# A nanobody against a lipocalin-like domain from Verrucomicrobiales

An aspartate at the start of an exposed strand gives this site its character: it puts a negative charge beside a run of small and nonpolar residues. The target is a lipocalin-like domain-containing protein from Verrucomicrobiales, and the binder is a nanobody.

Target sequence: MKNSSLLSLVLSSMFLLSGTSSRAENLAEILESAGLGTLIGTWVDQDTNGQAISLTYTWRIKDRVLGLSIKAPGDDSEGLIAVDPESGEVMQVSADENGGVGMGQWTEENGVATLILKTVDSDKKEETVKVSHRIENDQLIVGLQNSTTGDAGAITLVRKAE

Starting nanobody sequence: QVQLVETGGGLVQPGGSLRLSCAASGFTGRVLGTGWARQVPGKGLEWVSYIKQSGSTYYQDSVKGRFTISRDNAKSTVYLQMNSLKPEDTAVYYCATLFIDSEDGEIRFSWGQGTQVTVSS

A model of the two together, with the target as the first chain:
């Protein structure tokens, strides 16, 4: 029995077992379960085709680390989304071009994927924002609720046409 | 019904000034911000400047230091003061307001009809 053949079998079994028996769900599986399996790509406001609002979701590390880029002139931001291995919760950290930062977690509210985000701006003003995502008819519906101010609204985004 | 009316466009020589006005009426929801986009001939629409309801402002890099946006809440009017105008500022300027529509909670734009600004050299 050659060492290279047995080692390959052991390594394959170890990776498969480690990946399936001890890990939390990967983020891609969680997105699929939440009805967000087609989230990857660029979503834009229909009126301006993304000049006002453009959201781009990309894998920064396939199936494990999701990047969010928001383009809104004067309010550009970047975020990273991953699963916390201790809690199994989907965590997000974000920062914007104005020096603001946010940290929060994705949960489910009434069957809808919802981010609860605590933000601190450069003047140290704190806000709590809820952000929901639904994909229906190839449209991304983003609900926004600022729990600090009471403002609430929704925007419907379409895939960017190239 | 929401209406935005732009005024103040026209023909001006390079280095001149214009002041655009955008008078708003008929809003039944919460206004999030108002600003100006321009349609440059042969190019797409681009944001020039806007002012959020909070008072925060944005300016495109090419107009910073030359253009100033301001708001008069008593008149429901937003102004764009354009100084040191250049031929590349030639465009149709549209006023736009982003608002939460009180009837369905949808965030929408309302647009004016546009006003022509021509900087002739």
């Amino acid at each position: 029995m050659k060492n290279s053949s047995l080692l390959s079998l052991v390594l394959s079994s170890m990776f498969l077992l480690s990946g399936t028996s001890s890990r939390a769900e990967n983020l891609a599986e969680i997105l699929e379960s939440a009805g967000l399996g087609t989230l990857i790509g660029t979503w834009v406001d229909q009126d301006t085709n993304g000049q006002a609002i453009s959201l781009t979701y990309t894998w920064r590390i396939k199936d494990r680390v999701l990047g969010l880029s928001i383009k809104a002139p004067g309010d550009d931001s970047e975020g990273l989304i991953a699963v916390d291995p201790e809690s199994g919760e989907v965590m997000q950290v974000s920062a914007d071009e104005n020096g603001g930062v946010g940290m929060g977690q994705w949960t489910e509210e009434n069957g809808v994927a919802t981010l609860i985000l605590k933000t601190v701006d450069s003047d140290k003003k704190e806000e709590t924002v809820k952000v929901s995502h639904r994909i229906e008819n190839d449209q991304l519906i983003v609900g926004l609720q600022n729990s600090t101010t009471g403002d609430a609204g929704a925007i419907t985004l379409v895939r960017k046409a190239e | 019904q929401v209406q935005l009316v732009e005024t103040g466009g026209g023909l001006v020589q390079p280095g001149g000034s214009l002041r655009l006005s955008c008078a708003a009426s008929g809003f039944t929801g919460r206004v999030l911000g108002t600003g100006w986009a321009r349609q440059v001939p042969g190019k797409g629409l681009e944001w020039v400047s806007y002012i959020k309801q909070s008072g925060s402002t944005y300016y495109q890099d090419s107009v910073k230091g030359r253009f100033t946006i301001s708001r008069d809440n008593a008149k429901s009017t937003v102004y764009l003061q354009m100084n040191s105008l250049k031929p590349e500022d030639t465009a149709v300027y549209y006023c736009a307001t982003l608002f939460i529509d009180s009837e369905d909670g949808e965030i929408r734009f309302s647009w004016g009809q546009g006003t022509q600004v021509t900087v002739s050299s």

Both chains are numbered sequentially, so the nanobody numbers follow no antibody scheme. Every structure and every binding outcome described here was computed by a structure prediction model, not measured.

The aspartate is the target's D151, and the strand continues through A152, G153, A154, I155 and T156. In the starting model, R30 in the binder's CDR1 formed a salt bridge with D151. From CDR3, the backbones of G105 and I107 hydrogen-bonded with the backbone of A154, I107 also packed against G153, A154 and I155, and E106 hydrogen-bonded to T156. F109 covered the target's D47 and A52. On the other side, W47, Y50 and Y58 lay against the target's P73 region, while K52 paired with D75.

## 1. K52→N / F109→W

The first mutant changed two contact residues. K52, in CDR2, formed a salt bridge with the target's D75. F109, late in CDR3, packed against D47 and A52. The K52→N/F109→W mutant yielded a binder that, compared with the current lead, was predicted to grip the target far less firmly, so the starting design stayed in place. The model gave no dependable placement for either new side chain. Asparagine has no positive charge to offer D75, which may explain part of the loss, but the share due to tryptophan cannot be separated.

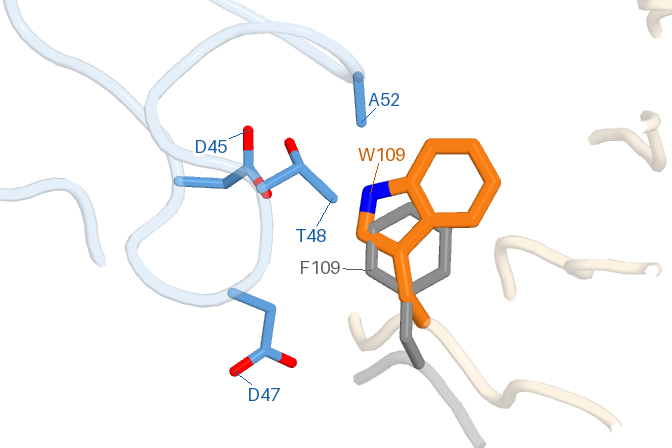
Close-up of F109→W, with the old side chain in gray, the new one in orange, and the target's D45, D47, T48 and A52 in blue. Only one of the repeated predictions is pictured each time, with dashes for its possible hydrogen bonds; the description keeps to bonds found in a majority of the models.

## 2. R30→K / L32→F / I100→L

R30 packed on the target's D151 and formed a salt bridge with it. L32, also in CDR1, had no steady target contact, and I100 in CDR3 only grazed A152 and G153. The predicted affinity conferred by R30→K/L32→F/I100→L exceeded that of the current lead, and all three substitutions were carried forward. K30 kept the salt bridge, as expected from another positively charged side chain. F32 still had no steady contact, L100 touched the strand as lightly as before, and W111 lost a hydrogen bond to D47. The contacts therefore do not explain the gain.

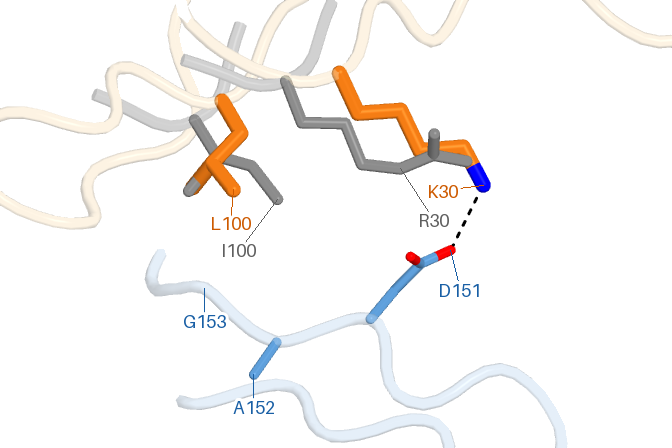
Close-up of R30→K and I100→L with the target's D151, A152 and G153.

## 3. Y58→H / E106→K

Y58, in CDR2, packed on the target's P73 and G74. E106, in CDR3, packed on I155 and T156, and its side chain hydrogen-bonded to both the backbone and the side chain of T156. Predicted binding affinity following Y58→H/E106→K turned out far lower, and neither substitution was kept. H58 held on to G74 but not P73, while K106 made only a faint contact with A154. Y50 gained hydrogen bonds to D75 and the backbone of P73, and W111 regained one to D47, but F109 lost its packing on I53. Losing the glutamate's contacts with T156 is the likeliest reason, though Y58→H may have contributed.

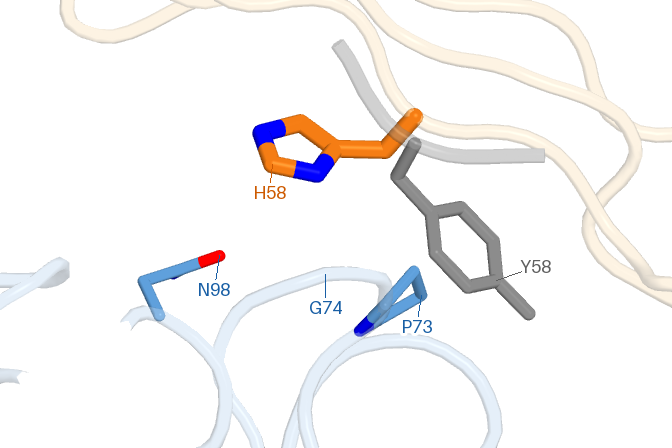
Close-up of Y58→H with the target's P73, G74 and N98.

## 4. I107→F / F109→P

I107, in CDR3, packed on the target's G153 and I155 while its backbone hydrogen-bonded with that of A154. F109 now packed on A52 and I53. It was the I107→F/F109→P mutant whose binding was assessed next, and that binding was predicted to be far weaker than the current lead's. The lead was unchanged. Neither new residue had a trustworthy position. Proline offers much less side chain than phenylalanine for covering A52 and I53, a plausible cause, but the two substitutions were not tested apart.

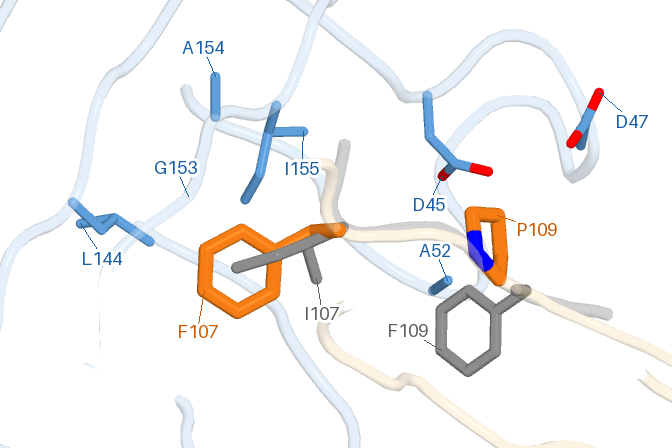
Close-up of I107→F and F109→P with the target's D45, D47, A52, L144, G153, A154 and I155.

## 5. L100→I / I107→Y

L100 brushed the target's A152 and G153, and this substitution returned it to the starting design's isoleucine. I107 again supplied packing on G153 and I155 plus the backbone hydrogen bond with A154. The L100→I/I107→Y mutant yielded a binder that was predicted to hold the target much less firmly than the current lead, which remained as it was. No reliable contacts could be read for the new residues. Since isoleucine had already been accommodated at position 100, the bulkier, more polar tyrosine at 107 is the likelier culprit, though this was not isolated.

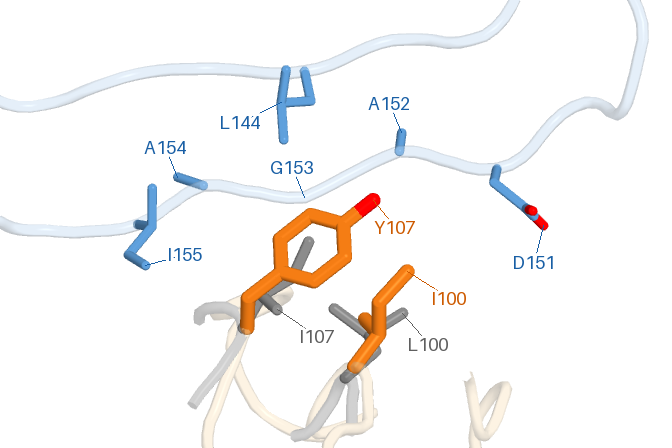
Close-up of I107→Y and L100→I with the target's L144, D151, A152, G153, A154 and I155.

## 6. L100→Y / F109→I

This mutant paired the lightly engaged L100, near the target's A152 and G153, with F109, which packed on A52 and I53. The affinity conferred by L100→Y/F109→I was predicted to trail that of the current lead by a wide margin, and both substitutions were dropped. The model did not place either residue with confidence. Isoleucine is smaller than phenylalanine and lacks its ring, while tyrosine adds bulk and a hydroxyl at 100. Either change could have mattered, and the contacts do not say which did.

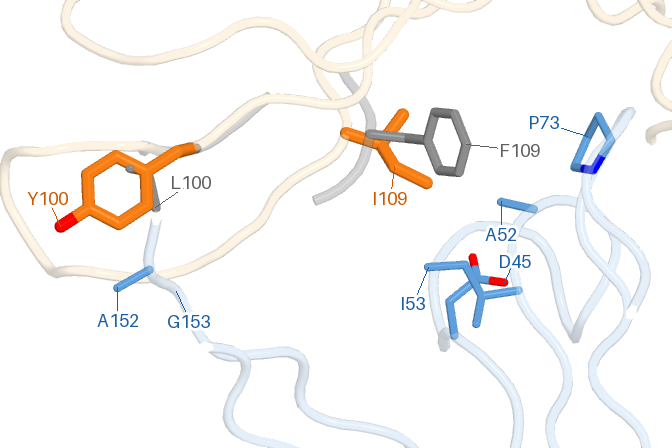
Close-up of F109→I and L100→Y with the target's D45, A52, I53, P73, A152 and G153.

## 7. Y50→N / I107→F

Y50, in CDR2, packed on the target's P73. I107 packed on G153 and I155, with its backbone hydrogen-bonded to that of A154. Binding affinity following Y50→N/I107→F turned out far lower in the prediction, and the lead was retained. Here the new contacts were readable. N50 made only slight contact with P73, and W47 lost a hydrogen bond to the backbone of Q51. F107 kept its backbone hydrogen bond and packed on G153 and A154, but no longer on I155. Asparagine has no ring to cover the proline, which probably hurt, alongside any cost from F107.

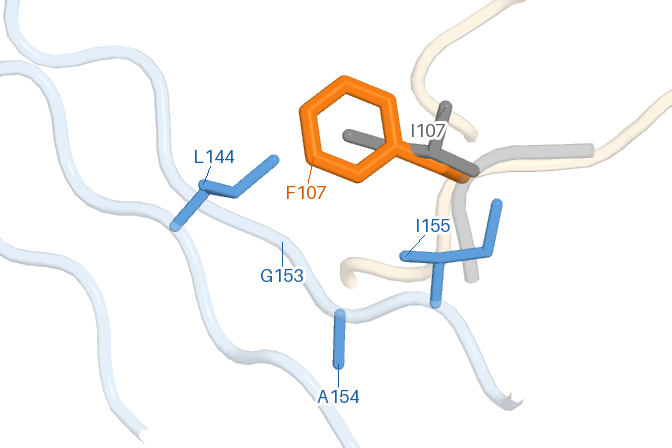
Close-up of I107→F with the target's L144, G153, A154 and I155.

## 8. K30→R / G105→N / I107→D

K30 formed the salt bridge with the target's D151, and its substitution restored the original arginine. G105 contributed a backbone hydrogen bond with A154, and I107 supplied both a backbone hydrogen bond there and nonpolar packing on G153 and I155. It was the K30→R/G105→N/I107→D mutant whose binding was computed, and the prediction was much weaker than for the current lead. Nothing was carried forward, and no new contact was placed dependably. The likeliest problem is the charged aspartate replacing a nonpolar side chain at 107, but G105→N changed at the same time.

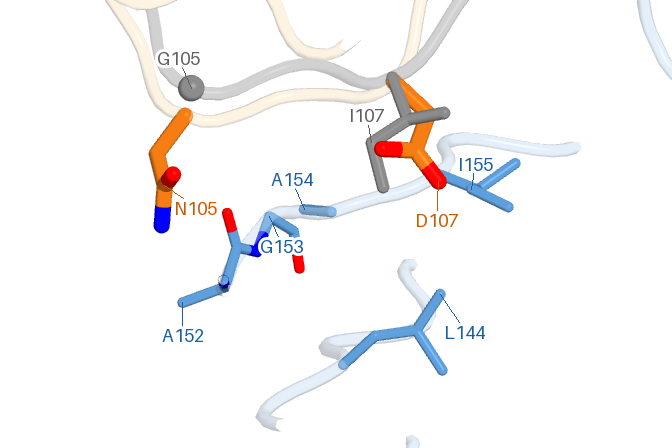
Close-up of I107→D and G105→N, with the variant laid onto the earlier design's pose, and the target's L144, A152, G153, A154 and I155.

## 9. G105→M / F109→L

G105 met the target's A154 through its backbone, while F109 used its ring to pack on A52 and I53. The G105→M/F109→L mutant yielded a binder predicted to grip the target about as firmly as the current lead, so the lead was not replaced. M105 preserved the hydrogen bond with A154, understandably, because the backbone makes it. L109 touched D45, D47, T48 and A52 only lightly. W47 gained packing on Q51, and W111 a hydrogen bond to D47, which may have offset the thinner contact at 109.

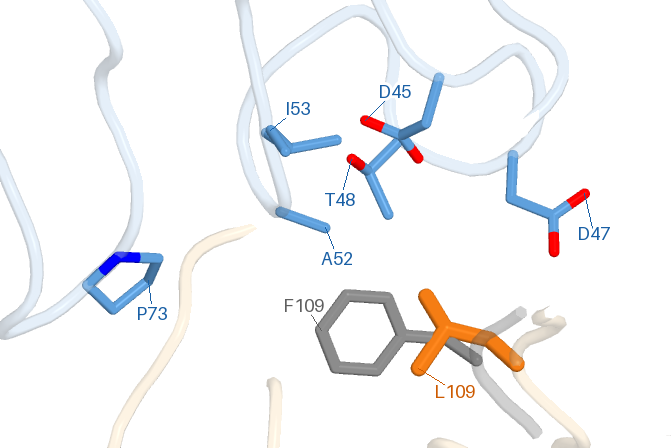
Close-up of F109→L with the target's D45, D47, T48, A52, I53 and P73.

## 10. L100→F / G105→S

L100 still made only marginal contact with the target's A152 and G153, and G105 held its backbone hydrogen bond with A154. The predicted affinity conferred by L100→F/G105→S roughly equaled that of the current lead, and neither substitution was adopted. F100 packed more fully on G153, and S105 kept the backbone hydrogen bond. Elsewhere, the binder's F32 and L98 reached the target's L6 and L7. These added nonpolar contacts brought no clear predicted benefit, and the model does not show why.

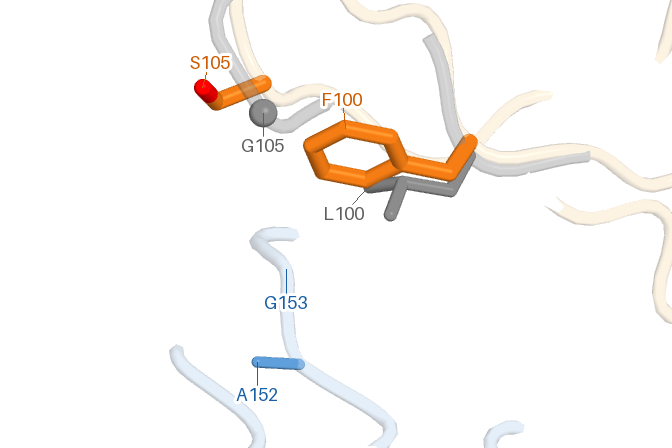
Close-up of G105→S and L100→F with the target's A152 and G153.

## 11. Y50→H / E106→L

Y50 packed on the target's P73. E106 packed on I155 and T156 and used its side chain to hydrogen-bond to T156, both backbone and side chain. Predicted binding affinity following Y50→H/E106→L turned out far lower, leaving the lead intact. The new residues could not be located reliably. Leucine's side chain cannot form hydrogen bonds, so the link to T156 would be lost, a probable cause. How much Y50→H added is unknown.

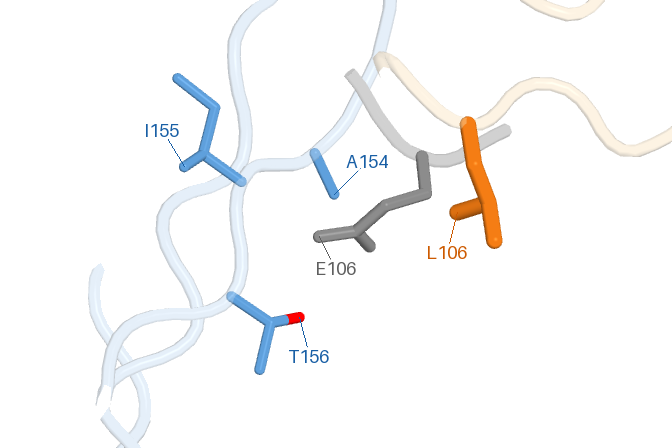
Close-up of E106→L, with the variant laid onto the earlier design's pose, and the target's A154, I155 and T156.

## 12. K52→Y / E106→L

K52 now hydrogen-bonded to the backbone of the target's G74 as well as forming its salt bridge with D75. E106 held T156 as before. It was the K52→Y/E106→L mutant whose binding was modeled, and it was predicted to be far weaker than the current lead's. Both substitutions were discarded, and neither had a dependable pose. Tyrosine lacks the positive charge that paired with D75, and leucine again lacks hydrogen-bonding ability, so both changes may have contributed.

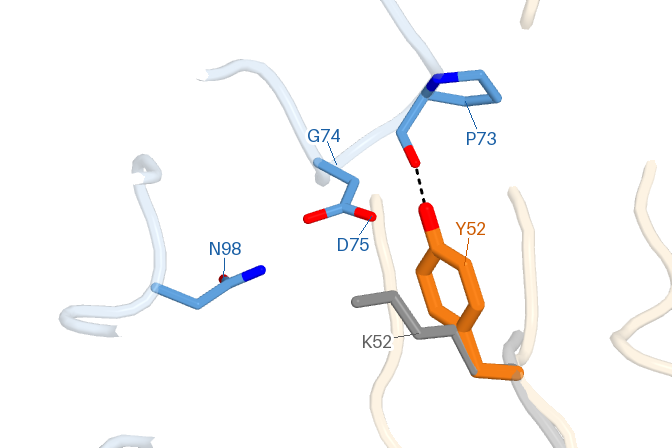
Close-up of K52→Y with the target's P73, G74, D75 and N98.

## 13. T34→S / Y58→W

T34, in CDR1, had no steady target contact. Y58 packed on the target's P73 and G74. The T34→S/Y58→W mutant yielded a binder that, compared with the current lead, was predicted to grip the target more firmly, and both substitutions were carried forward. S34 remained without steady contact. W58 kept an aromatic surface on G74 but no longer packed on P73, so the contact pattern does not account for the improvement.

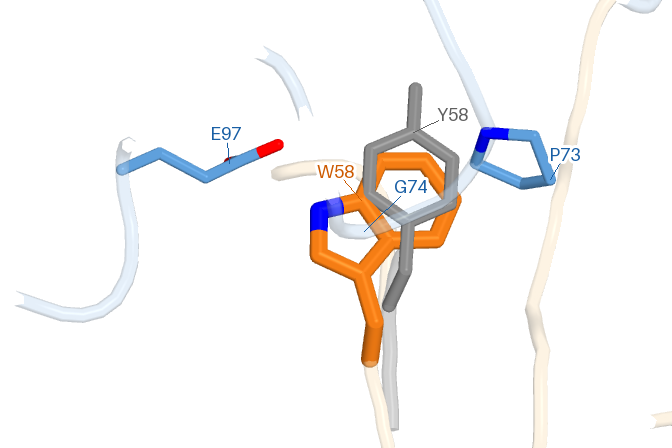
Close-up of Y58→W with the target's P73, G74 and E97.

## 14. F99→H / E106→Q

F99, in CDR3, had no steady contact with the target. E106 packed on I155 and T156 and hydrogen-bonded to T156 through its side chain. The predicted affinity conferred by F99→H/E106→Q exceeded that of the current lead, and both substitutions joined it. H99 still made no steady contact. Q106 packed on A154 instead, yet kept both hydrogen bonds to T156. Glutamine is polar like glutamate but uncharged, which suggests that hydrogen bonding matters more here than negative charge. The source of the gain itself was not isolated.

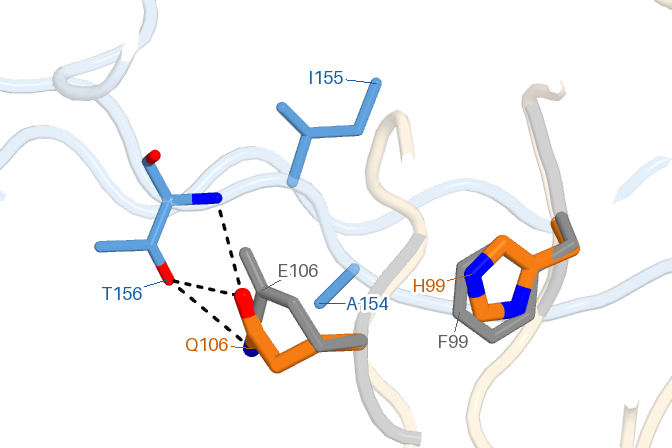
Close-up of E106→Q and F99→H with the target's A154, I155 and T156.

## 15. Y50→M / L100→F / Q106→L

Y50 packed on the target's P73, L100 skimmed A152 and G153, and Q106 packed on A154 while hydrogen-bonding to T156. Binding affinity following Y50→M/L100→F/Q106→L turned out far lower in the prediction, so the lead stood. None of the new side chains had a credible placement. Loss of the polar group at 106 is again a likely contributor. Methionine also removes the ring facing P73, and the two effects cannot be separated.

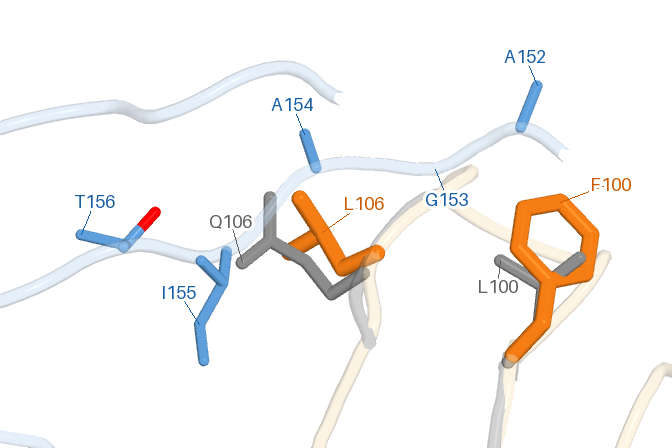
Close-up of Q106→L and L100→F with the target's A152, G153, A154, I155 and T156.

The best design overall was therefore the mutant from section 14, which was predicted to bind far better than the starting nanobody. It combined R30→K, L32→F, T34→S, Y58→W, F99→H, I100→L and E106→Q.

Final nanobody sequence: QVQLVETGGGLVQPGGSLRLSCAASGFTGKVFGSGWARQVPGKGLEWVSYIKQSGSTWYQDSVKGRFTISRDNAKSTVYLQMNSLKPEDTAVYYCATLHLDSEDGQIRFSWGQGTQVTVSS

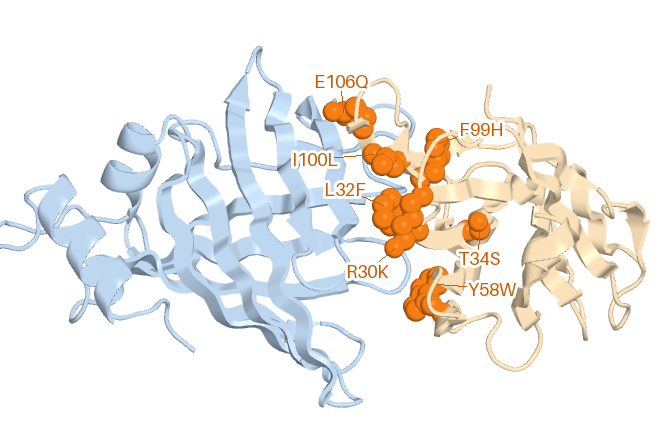
The whole final complex, with the target in pale blue, the binder in pale orange, and the side chains that differ from the start as orange spheres.

## What this target wants from a binder

The predictions favor a nanobody that reads the strand from D151 to T156 with CDR3 and covers the neighboring loops with CDR2 and framework residues. At position 30, a positive charge suits D151: lysine and arginine both formed the salt bridge. Lysine at 52 likewise answers D75. Both replacements without a positive charge, asparagine and tyrosine, appeared in much weaker mutants, though never alone.

Position 106 should carry a side chain that can hydrogen-bond to T156. Glutamate and glutamine both did so, whereas every mutant with leucine or lysine there fell far behind. Isoleucine is the safest choice at 107, since phenylalanine, tyrosine and aspartate all accompanied large predicted losses. At 105 the useful contact comes from the backbone, so methionine and serine were tolerated. Asparagine appeared only in a poor mutant that also altered 107.

Around P73 and G74, aromatic residues are favored. Tyrosine at 50 was never successfully replaced by asparagine, histidine or methionine, and tryptophan at 58 belonged to an improved design. Phenylalanine at 109 remains a sound choice. Leucine held level there alongside G105→M, while tryptophan, proline and isoleucine came with steep declines. Position 100 makes only light contact, and larger side chains there showed no clear advantage.

The main things to avoid are losing the charges facing D151 and D75, putting a purely nonpolar side chain opposite T156, and placing a charge at 107. Most of these lessons come from combined substitutions, so they are best treated as strong hints to be tested one position at a time.